# Editing a nanobody against a HicA family toxin

The target is a bacterial HicA family toxin from a type II toxin-antitoxin system.

Target sequence: MGLTLKLREAERLLRRLGWEQAGDAKDLIWLYRAADGRMLLRTRMSKGRGDMKGNVASKFRAQLRLTEAEMREALADRLNDEDYLALLHRKGLA

Starting nanobody, numbered sequentially along the chain: QVQLQESGGGLVEAGGSLRLSCLGSGLTDEIKMNGWFRQAPGKEREFVASIRISTRYTNYADSVKGRFTISRDNAKNTVYLQMSSLKPEDTAVYYCAGFLPGYGQVWGQGTQVTVSS

All structures here are computer models, and every effect on binding is predicted from them rather than measured.

## R52I and Y57H

The mutant carrying R52I and Y57H is predicted to bind far more weakly than the starting design, our initial reference. In the reference's CDR2, Arg52 hydrogen-bonds to the target's Tyr32 and the backbone of its Arg33, while Tyr57 rests against target Asp81 and Glu82. Isoleucine's side chain cannot form such bonds, a plausible cost. However, the mutant cannot be placed reliably on the target, and the two effects cannot be separated. Neither edit is kept.

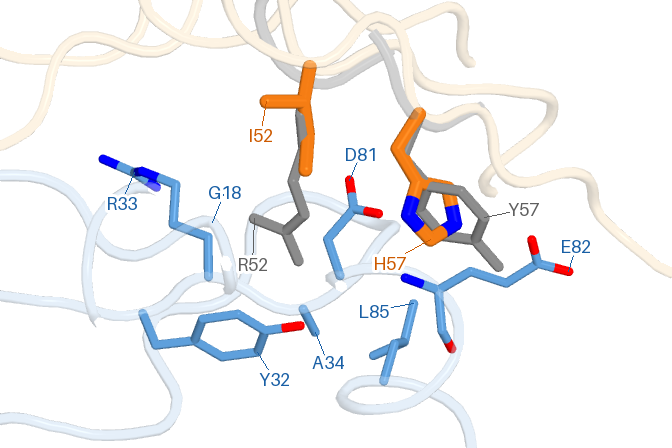
R52I and Y57H are overlaid on the reference pose, with old side chains in gray, new ones in orange and target residues, including Tyr32, Arg33 and Asp81, in blue. Dashes in these pictures mark polar contacts in a single prediction; only those that persist from model to model count as bonds in the text.

## K32N and N59W

Together, K32N and N59W are predicted to improve binding. Position 32 in CDR1 touches the target's Glu20 as either residue. In CDR2, Asn59 reaches only target Ala35, whereas tryptophan also covers Asp81 and Leu85 on a target helix. The binder's Arg52 gains a contact with target Gly18 and a salt bridge to Asp81. The broad indole ring is a likely contributor, though this pair alone cannot establish that. Both edits enter the reference.

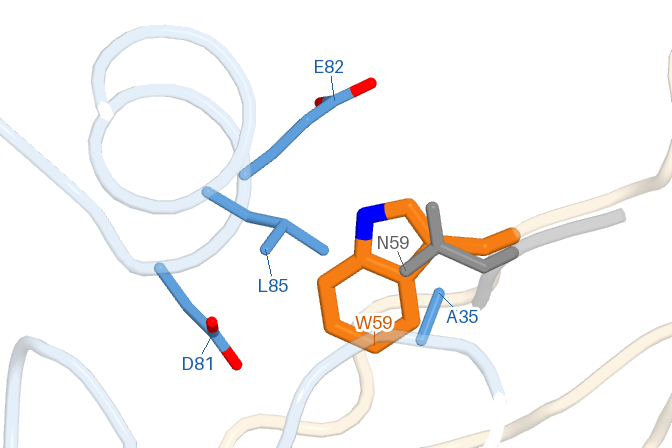
N59W is shown with target Ala35, Asp81, Glu82 and Leu85.

## T55N and P101L

Predicted affinity falls with T55N and P101L. Asparagine preserves the hydrogen bond that Thr55 in CDR2 makes to the target's Asp81. In CDR3, Pro101 only grazes target Gln21, and leucine brushes Glu20 and Gln21 just as lightly. These similar contacts do not explain the decline, and the reference stands.

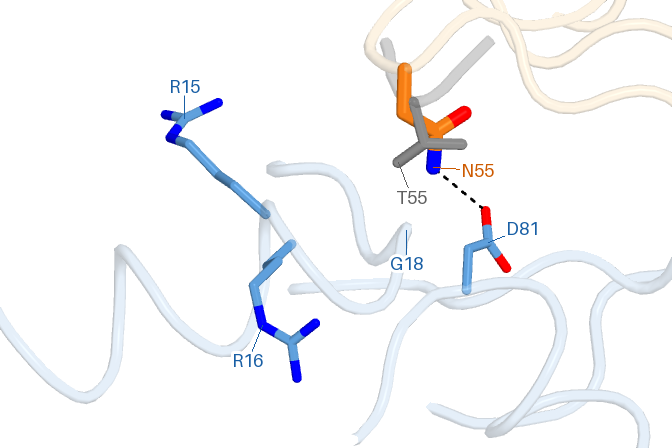
T55N is shown with target Arg15, Arg16, Gly18 and Asp81.

## Y57S

Y57S raises predicted affinity. In the current reference, Tyr57 hydrogen-bonds to the target's Asn80 and lies against Asp81 and Glu82. Serine gives up Asn80 but keeps the other two contacts and forms a hydrogen bond to Asp81. The binder's Trp59 now reaches Glu82 as well. A small hydroxyl side chain may suit this spot because it engages the acid while leaving room for the tryptophan. This mutant becomes the reference.

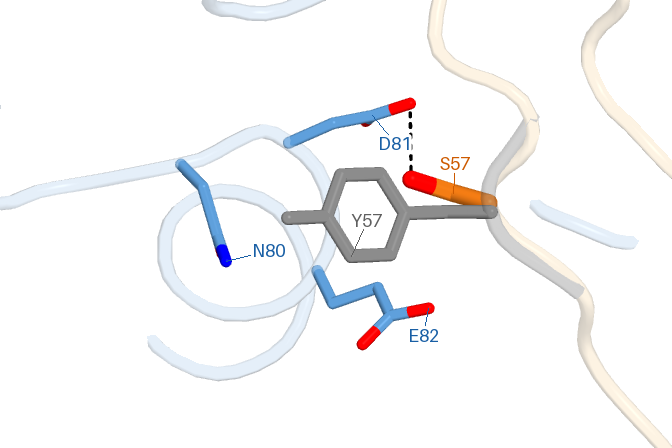
Y57S is shown with target Asn80, Asp81 and Glu82.

## T55V

T55V is predicted to impair binding. Valine is close to threonine in shape but has a methyl in place of the hydroxyl, so it touches the target's Asp81 without hydrogen-bonding to it. The binder's Arg52 also loses its salt bridge to Asp81 and its contact with target Gly18. New contacts, from Val55 to target Arg16 and from binder Trp59 to target His89, apparently cannot compensate for the weakened polar network. Thr55 stays.

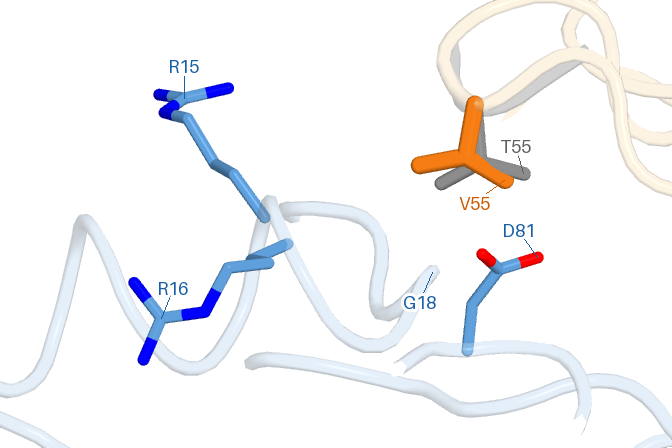
T55V is shown with target Arg15, Arg16, Gly18 and Asp81.

## F99Y and L100D

With F99Y and L100D in CDR3, predicted affinity is about the same. Tyrosine retains phenylalanine's contacts with target Arg33 and Gly37 and adds a hydrogen bond to the backbone of Asp36. Position 100 bonds to that arginine through its own backbone, which aspartate does as readily as leucine.

Elsewhere, the binder's Pro101 gains a contact with target Glu20, while its Asn32 and Ser54 lose theirs, and its Gly102 loses a bond to target Arg33. Gains and losses may cancel. The reference is unchanged.

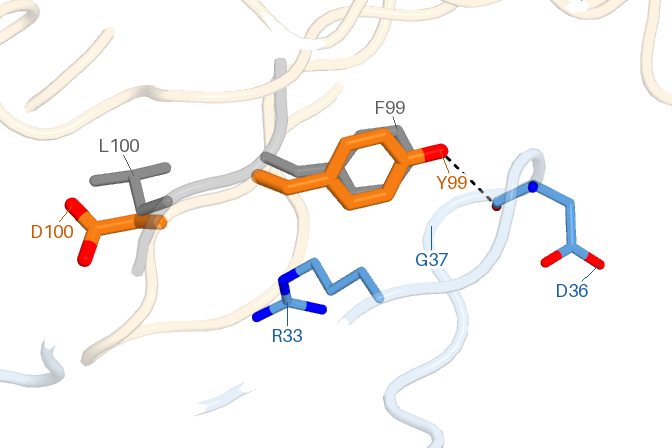
F99Y and L100D are shown with target Arg33, Asp36 and Gly37.

## M33L and P101A

The pair M33L and P101A is predicted to improve binding. In CDR1, Met33 touches the target's Arg33 and Ala35, while leucine keeps only the arginine. In CDR3, Pro101, which in this reference lies against target Ala22, gives way to an alanine that skims Glu20, Gln21 and Gly23. The binder's Ser54 also loses its hydrogen bond to target Glu20.

The contacts do not account for the gain. Removing proline's ring could let CDR3 settle more comfortably, but neither edit is tested alone. Both are carried forward.

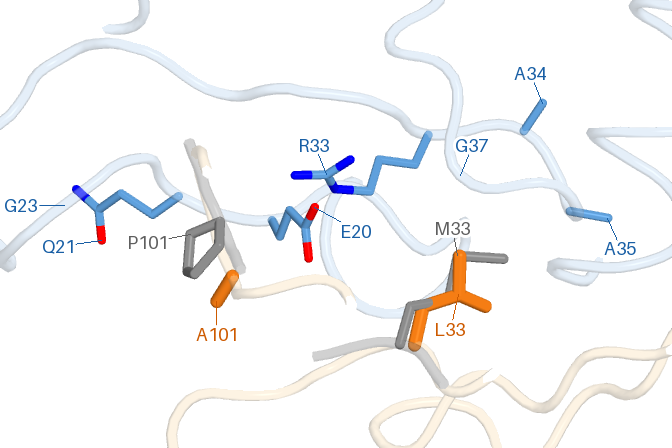
M33L and P101A are shown with target residues including Glu20, Gln21, Arg33 and Ala35.

## S50V and W59R

Predicted affinity falls sharply with S50V and W59R, and the model finds no dependable binding orientation. Valine lacks the hydroxyl with which Ser50 in CDR2 can bond to the backbone of target Ala35. Arginine might seem a good partner for the target's Asp81 and Glu82, but it cannot reproduce the broad ring that Trp59 lays across Ala35 and Leu85. Either edit could be responsible, and both are dropped.

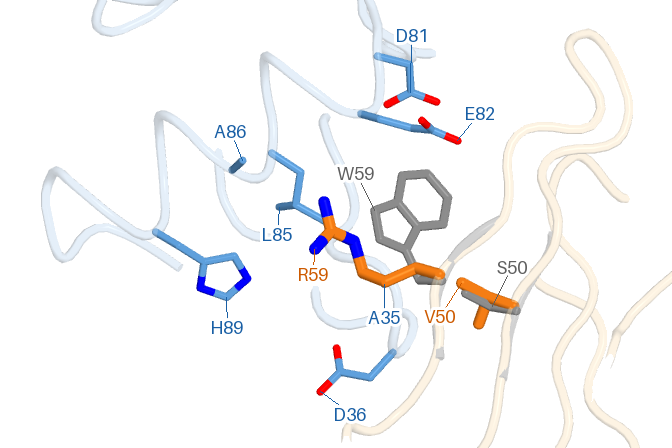
S50V and W59R are overlaid on the reference pose near target Ala35, Asp81, Glu82 and Leu85.

## S50F

On its own, S50F is predicted to impair binding severely. The binder's Ser50 sits close enough to the target's loop to hydrogen-bond with the backbone of Ala35. Phenylalanine removes that bond and needs much more space, so it may hold the surfaces apart. This is an inference from the reference, since the mutant's placement is uncertain. Serine is retained.

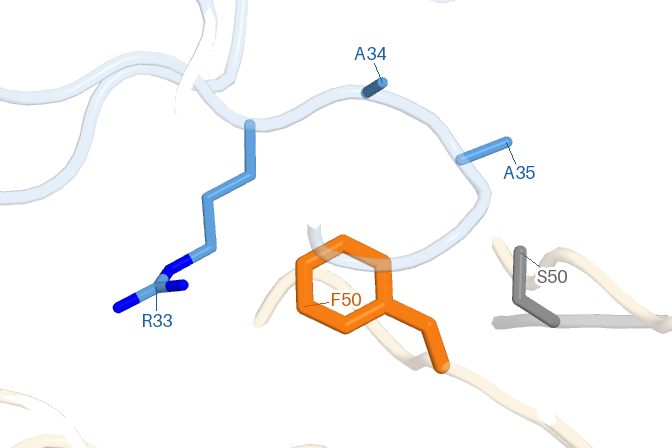
S50F is shown with target Arg33, Ala34 and Ala35.

## N32K and Y103S

N32K and Y103S leave predicted affinity essentially level. The binder's Asn32, which in this reference hydrogen-bonds to target Glu20, reverts to a lysine that simply touches it, while binder Ser54 regains its bond to that glutamate. In CDR3, Tyr103 lies against target Leu31 and Met39, whereas serine makes only glancing contact with Arg33 and Met39. This hydrophobic contact may contribute little, although compensation between the edits is possible. The reference stays as it is.

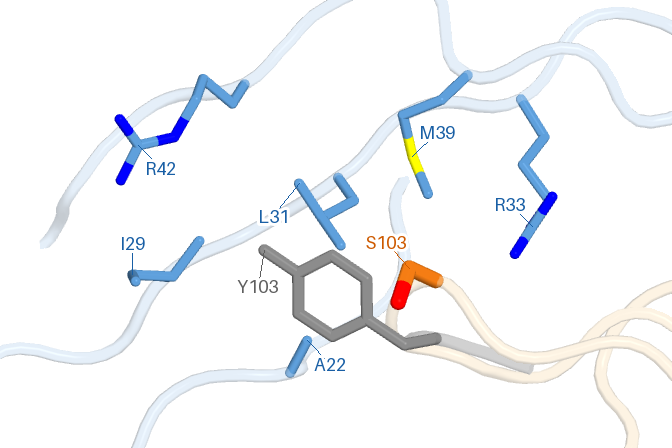
Y103S is shown with target residues including Leu31, Arg33 and Met39.

## S57N

S57N lowers predicted affinity. Like serine, asparagine hydrogen-bonds to the target's Asp81 and touches Glu82, but the binder's Trp59 loses its own contact with Glu82. That contact appeared when serine replaced tyrosine, so both comparisons suggest that position 57 works best when small enough to let the tryptophan settle. Ser57 remains.

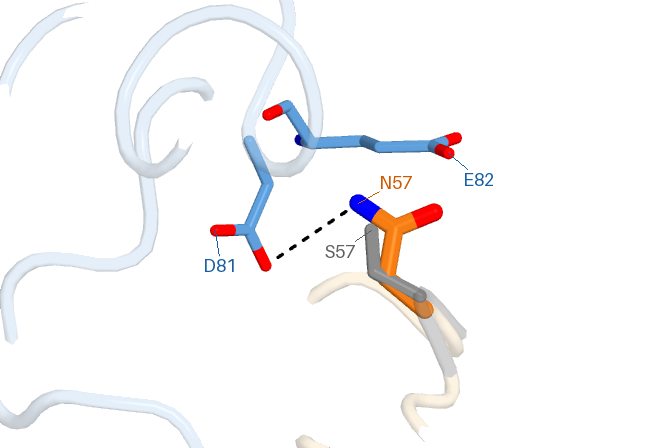
S57N is shown with target Asp81 and Glu82.

## R52N

A large drop in predicted affinity follows R52N. The reference's Arg52 ties several parts of the target together, touching Gly18, hydrogen-bonding to Tyr32 and the backbone of Arg33, and forming a salt bridge with Asp81. Asparagine is polar but short and uncharged, and the mutant yields no trustworthy complex. Reach and positive charge probably both matter, which also fits the earlier mutant containing isoleucine here. Arginine is kept.

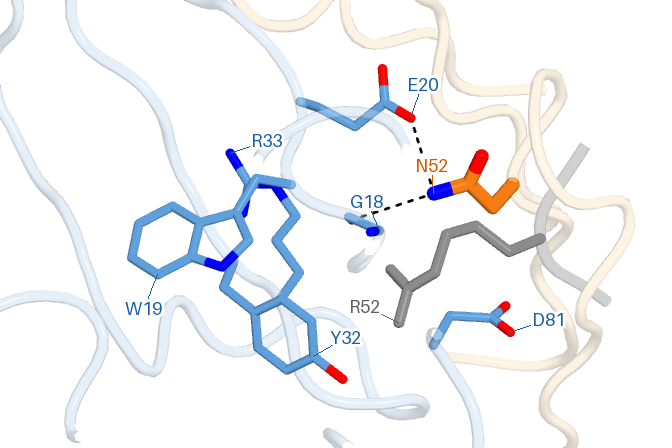
R52N is shown with target residues including Gly18, Tyr32, Arg33 and Asp81.

## S50K and S57T

Combining S50K with S57T is predicted to impair binding greatly, leaving the binder's position unresolved. Lysine puts a long, charged chain where Ser50 meets the backbone of target Ala35. Threonine keeps a hydroxyl at position 57 but adds a methyl beside target Asp81 and Glu82. Crowding at position 50 would fit the S50F result, though threonine may share the blame. Neither edit is adopted.

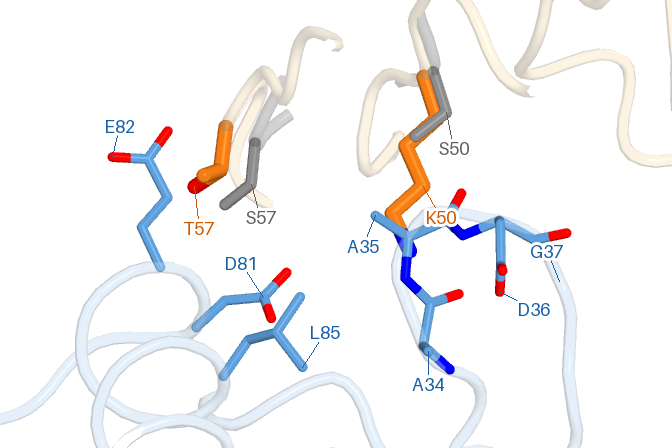
S50K and S57T are overlaid on the reference pose near target Ala35, Asp36, Asp81 and Glu82.

## W59D and A101S

Predicted affinity drops steeply for W59D with A101S, and no reliable arrangement of the complex emerges. Aspartate removes the binder's indole and brings a negative charge toward the target's Asp81 and Glu82, where repulsion is plausible. Ala101 has only marginal contacts around target Gln21, so its replacement seems the less likely cause, but it is not isolated. Both edits are discarded.

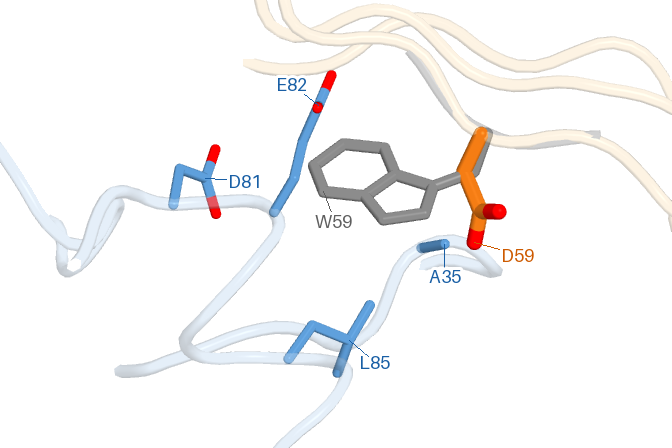
W59D is overlaid on the reference pose with target Ala35, Asp81, Glu82 and Leu85.

## W59N

Restoring the starting residue with W59N is predicted to weaken binding greatly. Asparagine touches only the target's Ala35, giving up Asp81, Glu82 and Leu85. The binder's Arg52 also loses its contact with target Gly18 and its salt bridge to Asp81, reversing the gains seen when tryptophan arrived. This single edit isolates Trp59's value and suggests that it both covers the helix and supports the arginine's interactions. Tryptophan stays.

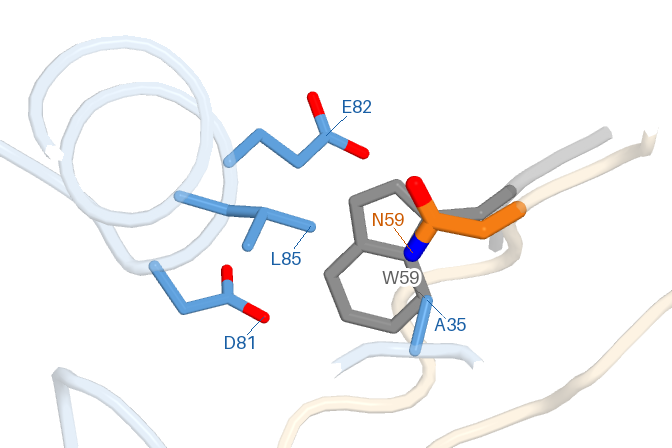
W59N is shown with target Ala35, Asp81, Glu82 and Leu85.

## W59N and F99Y

When W59N is paired with F99Y, predicted affinity is again far below the reference. The mutant has no credible modelled placement, so we cannot tell whether Tyr99 keeps Phe99's contacts with target Arg33 and Gly37 or bonds to Asp36 as before. Losing the tryptophan's hold on the target helix could explain the result by itself. The pair is set aside.

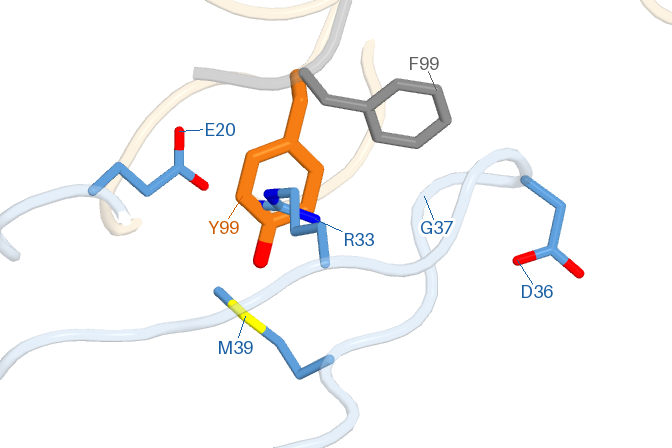
F99Y is overlaid on the reference pose near target Arg33, Asp36 and Gly37.

## I53W and W59N

I53W with W59N is predicted to impair binding heavily. Position 53 in CDR2 makes no consistent target contact as either isoleucine or tryptophan, while Asn59 again reaches only target Ala35. The binder's Arg52 loses its salt bridge to target Asp81, and a hydrogen bond to target Glu20 passes from binder Asn32 to Ser54. A tryptophan at 53 apparently cannot stand in for one at 59. Neither edit is kept.

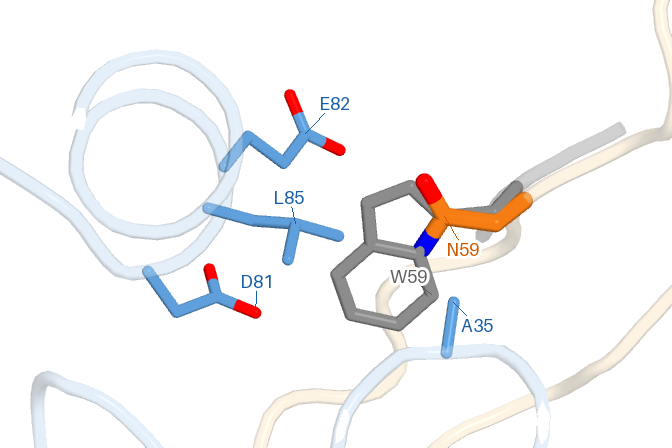
W59N is shown with target Ala35, Asp81, Glu82 and Leu85.

## The resulting design

The best design carries K32N, M33L, Y57S, N59W and P101A. Its interface is modelled with confidence, and it is predicted to bind far better than the starting nanobody.

Final sequence: QVQLQESGGGLVEAGGSLRLSCLGSGLTDEINLNGWFRQAPGKEREFVASIRISTRSTWYADSVKGRFTISRDNAKNTVYLQMSSLKPEDTAVYYCAGFLAGYGQVWGQGTQVTVSS

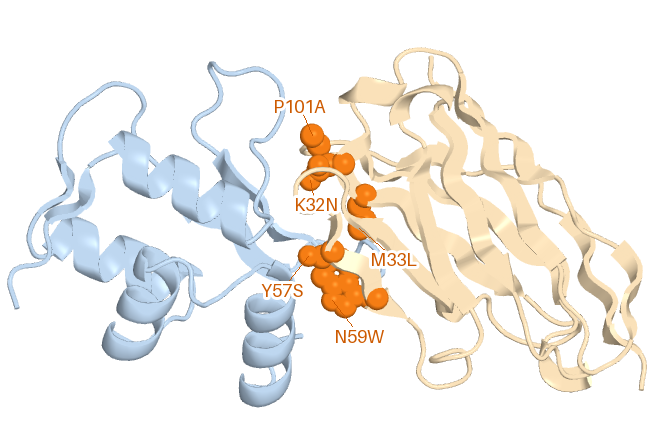
The final complex shows the target in pale blue, the binder in pale orange and side chains that differ from the start as orange spheres.

## What this target wants from a binder

The predictions favor a CDR2 that bridges the target's Tyr32 to Ala35 segment and the helix bearing Asp81, Glu82 and Leu85. Binder position 59 prefers tryptophan's broad surface, and position 52 needs arginine's reach and charge. Small hydroxyl side chains complete the fit, with Ser50 bonding to the backbone of target Ala35, and Thr55 and Ser57 to target Asp81.

Around this core, the binder's framework residues Phe37 and Phe47 rest against target Asp36, though neither is varied. In CDR3, Phe99 contacts target Arg33 and Gly37, while positions 100, 102 and 104 hold that arginine through backbone bonds. Binder positions 32, 99, 100 and 103 appear more tolerant, and Leu33 and Ala101 are favored together. The evidence for all six comes only from paired edits.

The predictions argue against adding bulk at binder positions 50 or 57, removing the hydroxyl at 55, shortening and neutralizing Arg52, or replacing Trp59 with a small polar residue. Near the target's Asp81, they favor edits that preserve the neighbors' contacts as well as their own.